User: How can a binder cover a helical surface where aromatic and aliphatic side chains lie beside charged ones? The target is a DUF6378 domain-containing protein, and its partner is a 63-residue minibinder.

Target sequence: MQEAERIINGDRAEQYGDPKVMFERIAEFWTSYLYPFTEALTPVDVANMMVLLKISRSKAAVDRGEYHRDDHVDIAGYAGLTDRLVDTVKAETVPRVWDKIRQVPDDVWVKDCEGDKFIWRDRKLYYGSRPWGDVSIHFDNGLGPFTEVIDD

Starting binder: QFNRELTEAELEAQAEKMIKHLNEHTGRGEVLRKFLDEMSTSQLFHFFDGLMEFRSMVIGENQ

Predicted structure:
């Protein structure tokens, strides 16, 4: 868990310790960069890609006649982290509902009346991982209400 | 490619390329810049090494 914990926490004091939040942000950026060649990546997908990277590096070391134990330690760390990367539904949690998209806070996933997902990032609205563009005055009447996504 | 680490200069160039791409296509490039600026050098290497591995899987077998 050593390398995975370093990635999650970093060296900065203001970093949050929740690995799911960090890996969700990584997944969103990777998805956006690689669109349309990939579906929306999850935090577990990020961990799995890091496992594949370590496997590749281990193979390169073996081809040089070496064994690099840290690659396998890292594989175990990323694999073991996945339990912390999946969503857990809390029975006592009630989704918030908004009538207007502009009332939704930043960084809160919501779904519209058709089940399509939106999120505000830095005051820009995204449809999944893609920017929506300008929000028309008819947006809320056509797609509202907007229900908080608590479990994916 | 996957058997060597990027230099710091290569890392910075890759970061700026990704930021520019996201600004042009999503508008979130400056959000990405802030996110990357908070990472350690080790975190940055892992971020881009992982991205390049995944990119290779989805694009690179036919390149």
């Amino acid at each position: 868990m050593q390398e995975a914990e370093r990635i999650i926490n970093g060296d900065r004091a203001e970093q949050y310790g929740d690995p799911k939040v960090m890996f969700e942000r990584i997944a969103e950026f990777w998805t956006s960069y690689l669109y349309p060649f990939t579906e929306a990546l999850t935090p577990v997908d990020v961990a799995n890609m890091m496992v594949l990277l370590k496997i590749s590096r281990s193979k390169a070391a073996v081809d040089r006649g070496e064994y690099h134990r840290d690659d396998h330690v890292d594989i175990a760390g990323y694999a073991g982290l996945t339990d912390r990367l999946v969503d857990t539904v809390k029975a006592e949690t009630v989704p918030r509902v908004w009538d207007k998209i502009r009332q939704v806070p930043d960084d809160v996933w919501v779904k519209d009346c058709e089940g399509d997902k939106f999120i505000w990032r830095d005051r820009k609205l995204y449809y999944g991982s893609r920017p929506w563009g300008d929000v028309s005055i008819h947006f809320d009447n056509g797609l509202g209400p907007f229900t908080e996504v608590i479990d994916d | 490619q996957f058997n060597r680490e990027l230099t710091e200069a290569e890392l910075e160039a890759q970061a700026e390329k990704m930021i520019k791409h996201l600004n042009e296509h999503t508008g979130r490039g400056e959000v990405l810049r802030k996110f990357l600026d908070e990472m350690s050098t080790s975190q940055l290497f892992h971020f881009f090494d992982g991205l390049m591995e995944f990119r290779s899987m989805v694009i690179g077998e036919n390149q």

Model: It has to bury nonpolar surface without crowding it or stranding charges away from water. All structures and binding changes here come from computational predictions, not measurements. Each design mutates the template, meaning the best binder so far.

User: Is the F54->A design a poorer binder than the starting template?

Model: No, it is predicted to bind far better. In binder helix 3, phenylalanine lies against target L34, T38, L41 and M49. Alanine keeps M49 and touches target W30, which also gains a hydrogen bond from the backbone of binder F47. Removing the ring may let the helix settle more comfortably. This becomes the template.

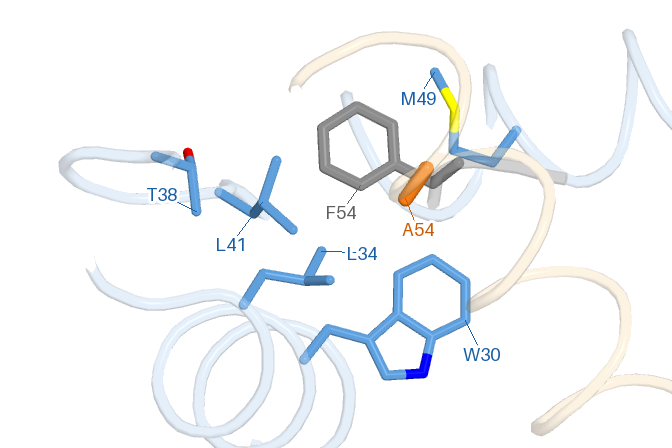
F54->A beside target W30, L34, T38, L41 and M49, with the old side chain gray, the new one orange and target residues blue. These views use one predicted model apiece and draw its polar contacts as dashes; a bond that most other predictions lack is treated as absent in the text.

User: E53->L would impair recognition of the target. True?

Model: Not true; predicted recognition improves. Both side chains reach from helix 3 to target M49 and L52, but leucine probably suits these nonpolar neighbours better than a carboxylate, which is costly to shield from water. The mutation is kept.

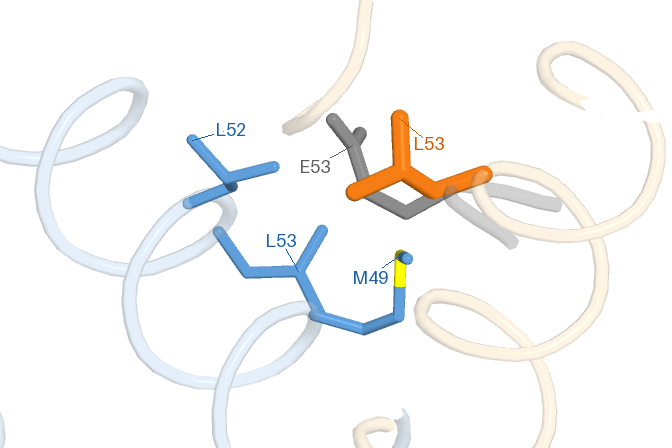
E53->L beside target M49, L52 and L53.

User: Could F35->L boost affinity?

Model: No, modelled binding falls sharply. On helix 2, phenylalanine meets target R25, I26 and F29, whereas leucine trades I26 for M22. The broad ring probably fills this patch better, so F35 stays.

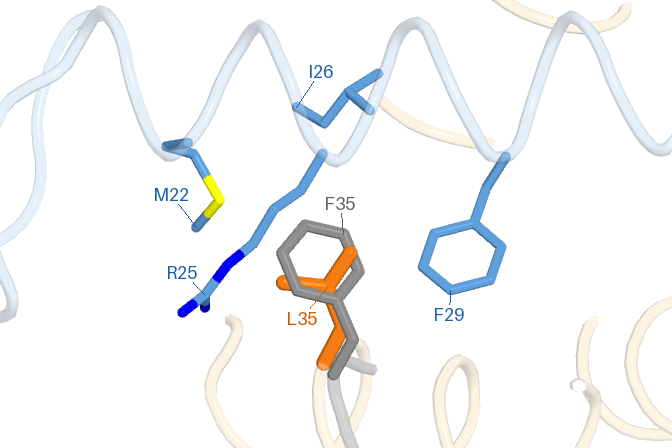
F35->L beside target M22, R25, I26 and F29.

User: Does binding survive V31->E intact?

Model: Yes, it is predicted to stay about level. Either helix 2 residue rests against target F29. A salt bridge appears between binder R28 and target E28 without evident benefit, and the template keeps valine.

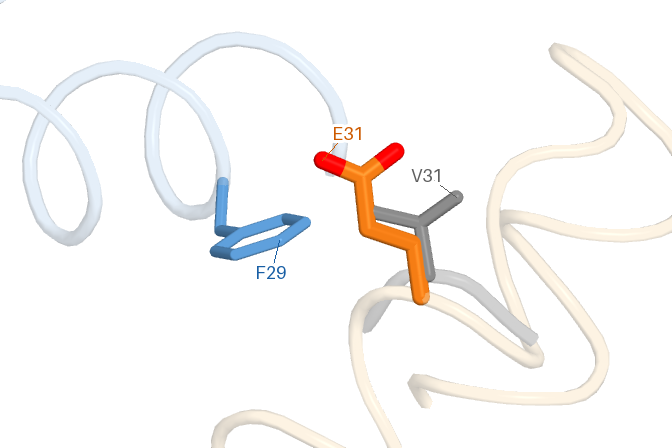
V31->E beside target F29.

User: Is the A54->L design a poorer binder than the template?

Model: No, it is a better binder in the model. Leucine retains alanine's contacts with target W30 and M49 and extends to L34 and L41, plausibly filling hydrophobic space that a methyl group leaves empty. L54 is carried forward.

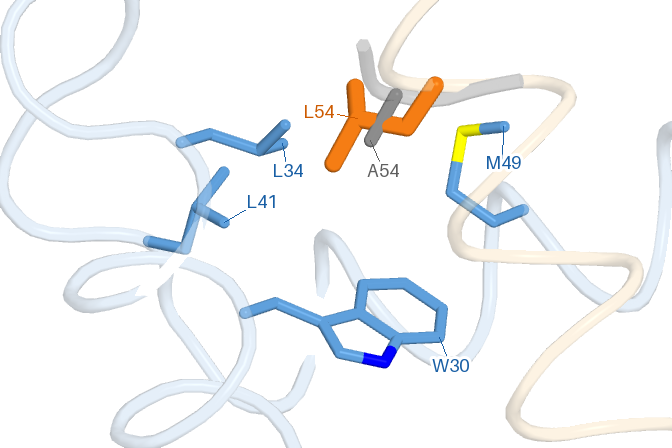
A54->L beside target W30, L34, L41 and M49.

User: H46->D would impair recognition. True?

Model: Not true; computed recognition holds steady. Histidine in helix 3 touches target M50. Aspartate keeps that contact and adds target L53, salt bridges to K54 and R57, and a hydrogen bond to Y78. The cost of dehydrating its charge may cancel those gains. H46 stays.

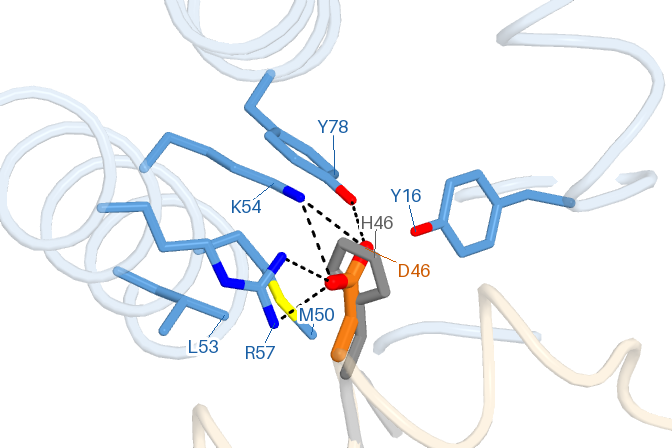
H46->D beside target Y16, M50, L53, K54, R57 and Y78.

User: Could L54->F strengthen binding?

Model: No, binding is expected to weaken. Phenylalanine keeps target L34, L41 and M49 but exchanges W30 for T38. Both alanine and leucine reach W30 and outperform it, suggesting that the rigid ring fits this hollow poorly. Leucine remains.

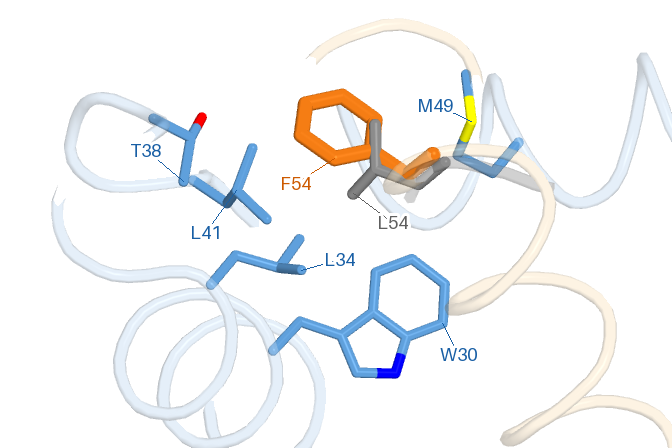
L54->F beside target W30, L34, T38, L41 and M49.

User: Does binding survive Q14->N intact?

Model: Yes, predicted binding is intact. Neither amide at this helix 1 position makes a lasting target contact, so shortening it probably matters little. The template is unchanged.

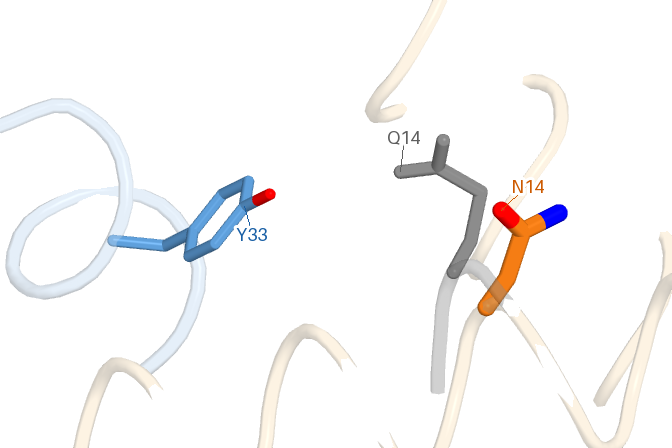
Q14->N shown with target Y33.

User: Is the S42->D + F45->D design a poorer binder than the template?

Model: No, it is predicted to bind better. Neither original helix 3 residue consistently touches the target. Now D42 forms a salt bridge with target R12, and D45 with target R57, which also gains a hydrogen bond from the backbone of binder R4. Charge complementarity is a plausible cause, though neither mutation can be credited alone. Both are kept.

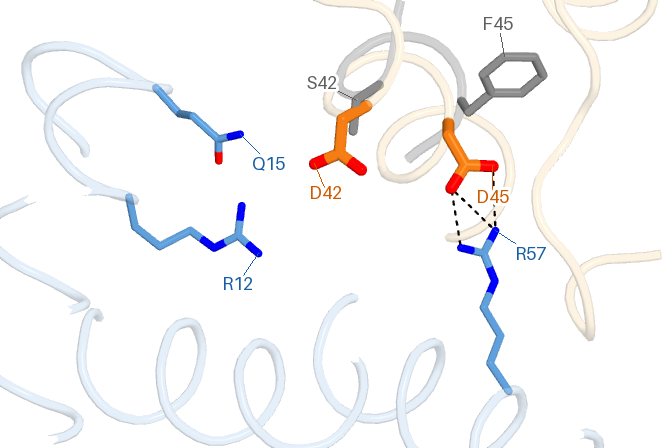
S42->D + F45->D beside target R12, Q15 and R57.

User: D49->G would impair recognition. True?

Model: Not true; modelled recognition improves. Aspartate in helix 3 lies against target L53 and pairs with target R57, while glycine only grazes them. Elsewhere, binder F2 reaches target L53 and binder E38 meets target Y16, although hydrogen bonds to target Q15 and W30 disappear. Removing the side chain may make room for F2, but the contacts leave the cause uncertain. G49 joins the template.

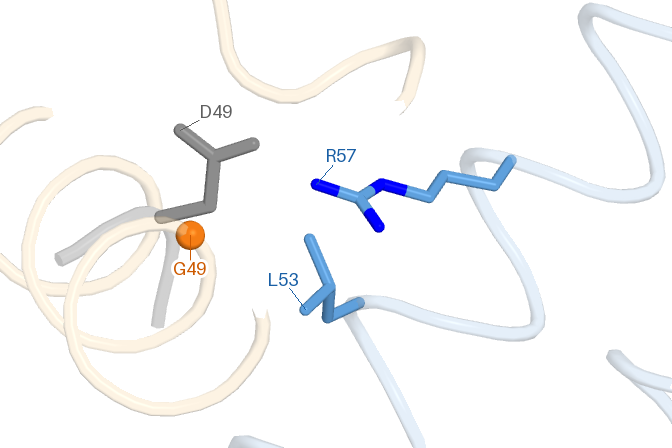
D49->G beside target L53 and R57.

User: Could Q43->L boost affinity?

Model: No, predicted affinity stays level. Glutamine in helix 3 brushes target I7 and M22, while leucine sits against target E3, Y16 and M22. Binder E38 stops leaning on Y16, so one contact may simply replace another. Q43 stays.

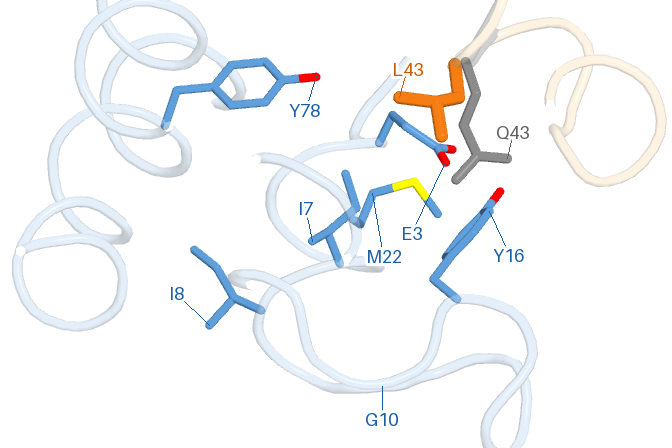
Q43->L with target residues including E3, I7, Y16 and M22.

User: Does binding survive E38->Q intact?

Model: Yes, computed binding is about the same. Glutamate in helix 2 hydrogen-bonds to target Y16, rests against it, and bonds to target R12 through its own backbone. Glutamine holds no persistent contact, suggesting that these interactions offer little over contact with water. The template retains E38.

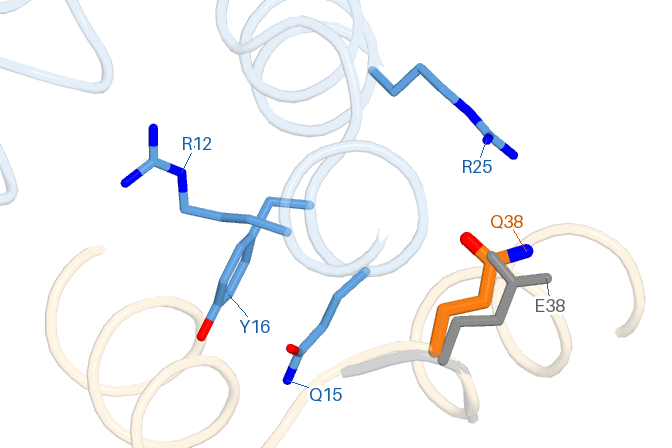
E38->Q shown with target R12, Q15, Y16 and R25.

User: Is the L53->R design a poorer binder than the template?

Model: No, it is predicted to be roughly equivalent. The binder's leucine touches target M49, L52 and L53, and arginine keeps only M49. Unlike the shorter glutamate, arginine may offer a nonpolar stem while holding its charge out in water. Leucine stays.

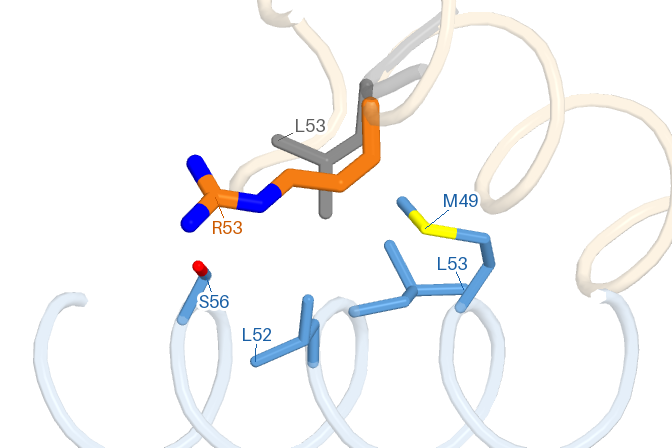
Binder L53->R beside target M49, L52, L53 and S56.

User: G50->V would impair recognition. True?

Model: Not true; recognition is expected to hold steady. Glycine in helix 3 skims target W30, M49 and L53, while valine presses against all three and M50. Binder L53 loses its contact with target L53, so rearrangement may offset the added burial. The mutation is not kept.

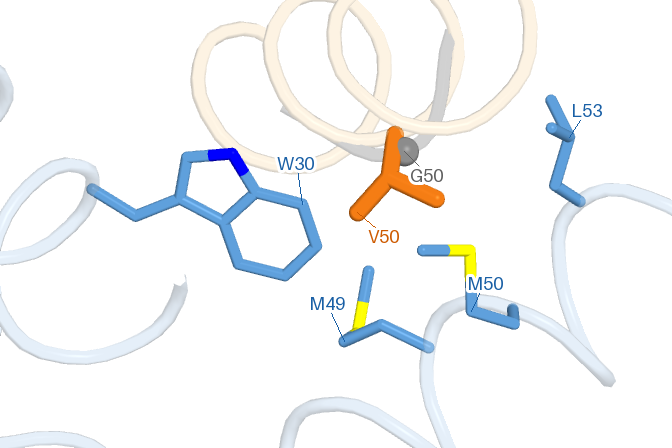
G50->V beside target W30, M49, M50 and L53.

User: Could E38->F strengthen binding?

Model: No, modelled binding stays level. The ring lies against target R12, replacing glutamate's hydrogen bonds to R12 and Y16. Together with the glutamine result, this suggests a tolerant position. E38 remains.

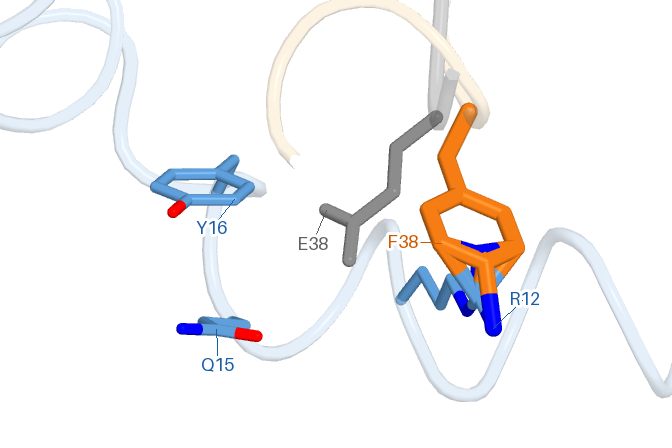
E38->F beside target R12, Q15 and Y16.

User: Does binding survive L22->S intact?

Model: Yes, it is predicted to be essentially unchanged. Leucine in helix 1 touches target F29, S32 and Y33, and serine gives up all three. The contacts do not explain why this costs so little. The template keeps L22.

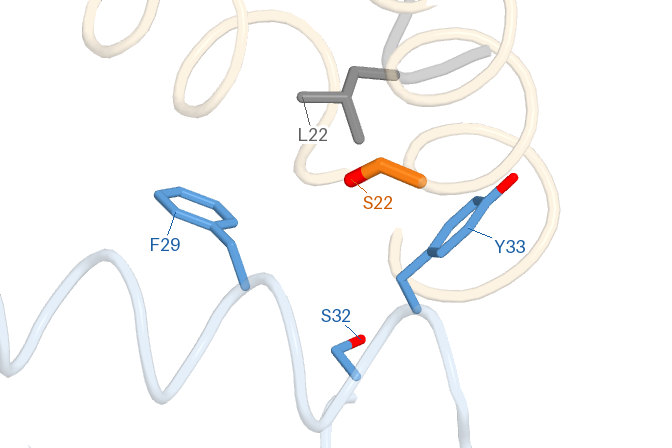
L22->S shown with target F29, S32 and Y33.

User: Which design is best overall?

Model: The one carrying S42->D + F45->D + D49->G + E53->L + F54->L. It is predicted to bind far better than the start, with a confidently modelled interface.

Final sequence: QFNRELTEAELEAQAEKMIKHLNEHTGRGEVLRKFLDEMSTDQLDHFFGGLMLLRSMVIGENQ

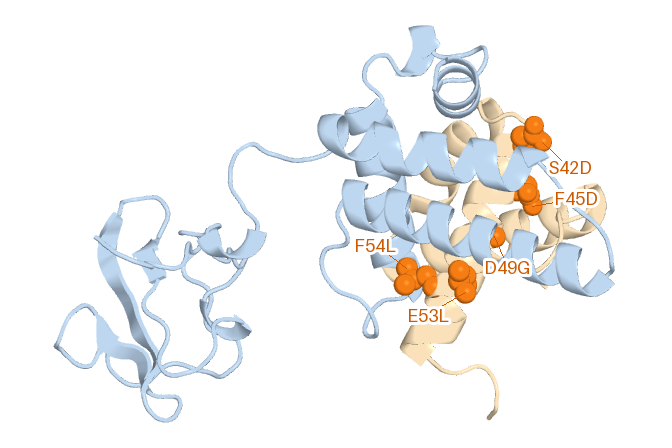
The final complex, with the target pale blue, the binder pale orange and side chains that differ from the start as orange spheres.

User: What does this target want from a binder?

Model: The predictions favor a well-fitted hydrophobic face. Binder position 35 prefers phenylalanine against target R25, I26 and F29, while position 54 prefers leucine among target W30, L34, L41 and M49. At binder position 53, leucine beats glutamate, and arginine is tolerated. Binder M18, F47, L51 and M57 extend the nonpolar face, though no mutation tests them.

The predictions also favor glycine over aspartate at binder position 49, and aspartates introduced together at 42 and 45 near the target's arginines. Of that pair, only D45 keeps its salt bridge in the final model.

They argue against leucine at binder position 35, glutamate at 53 and phenylalanine at 54. Positions 14, 22, 31 and 38 tolerate the substitutions tried, and extra contacts at 43, 46 or 50 bring no clear predicted gain.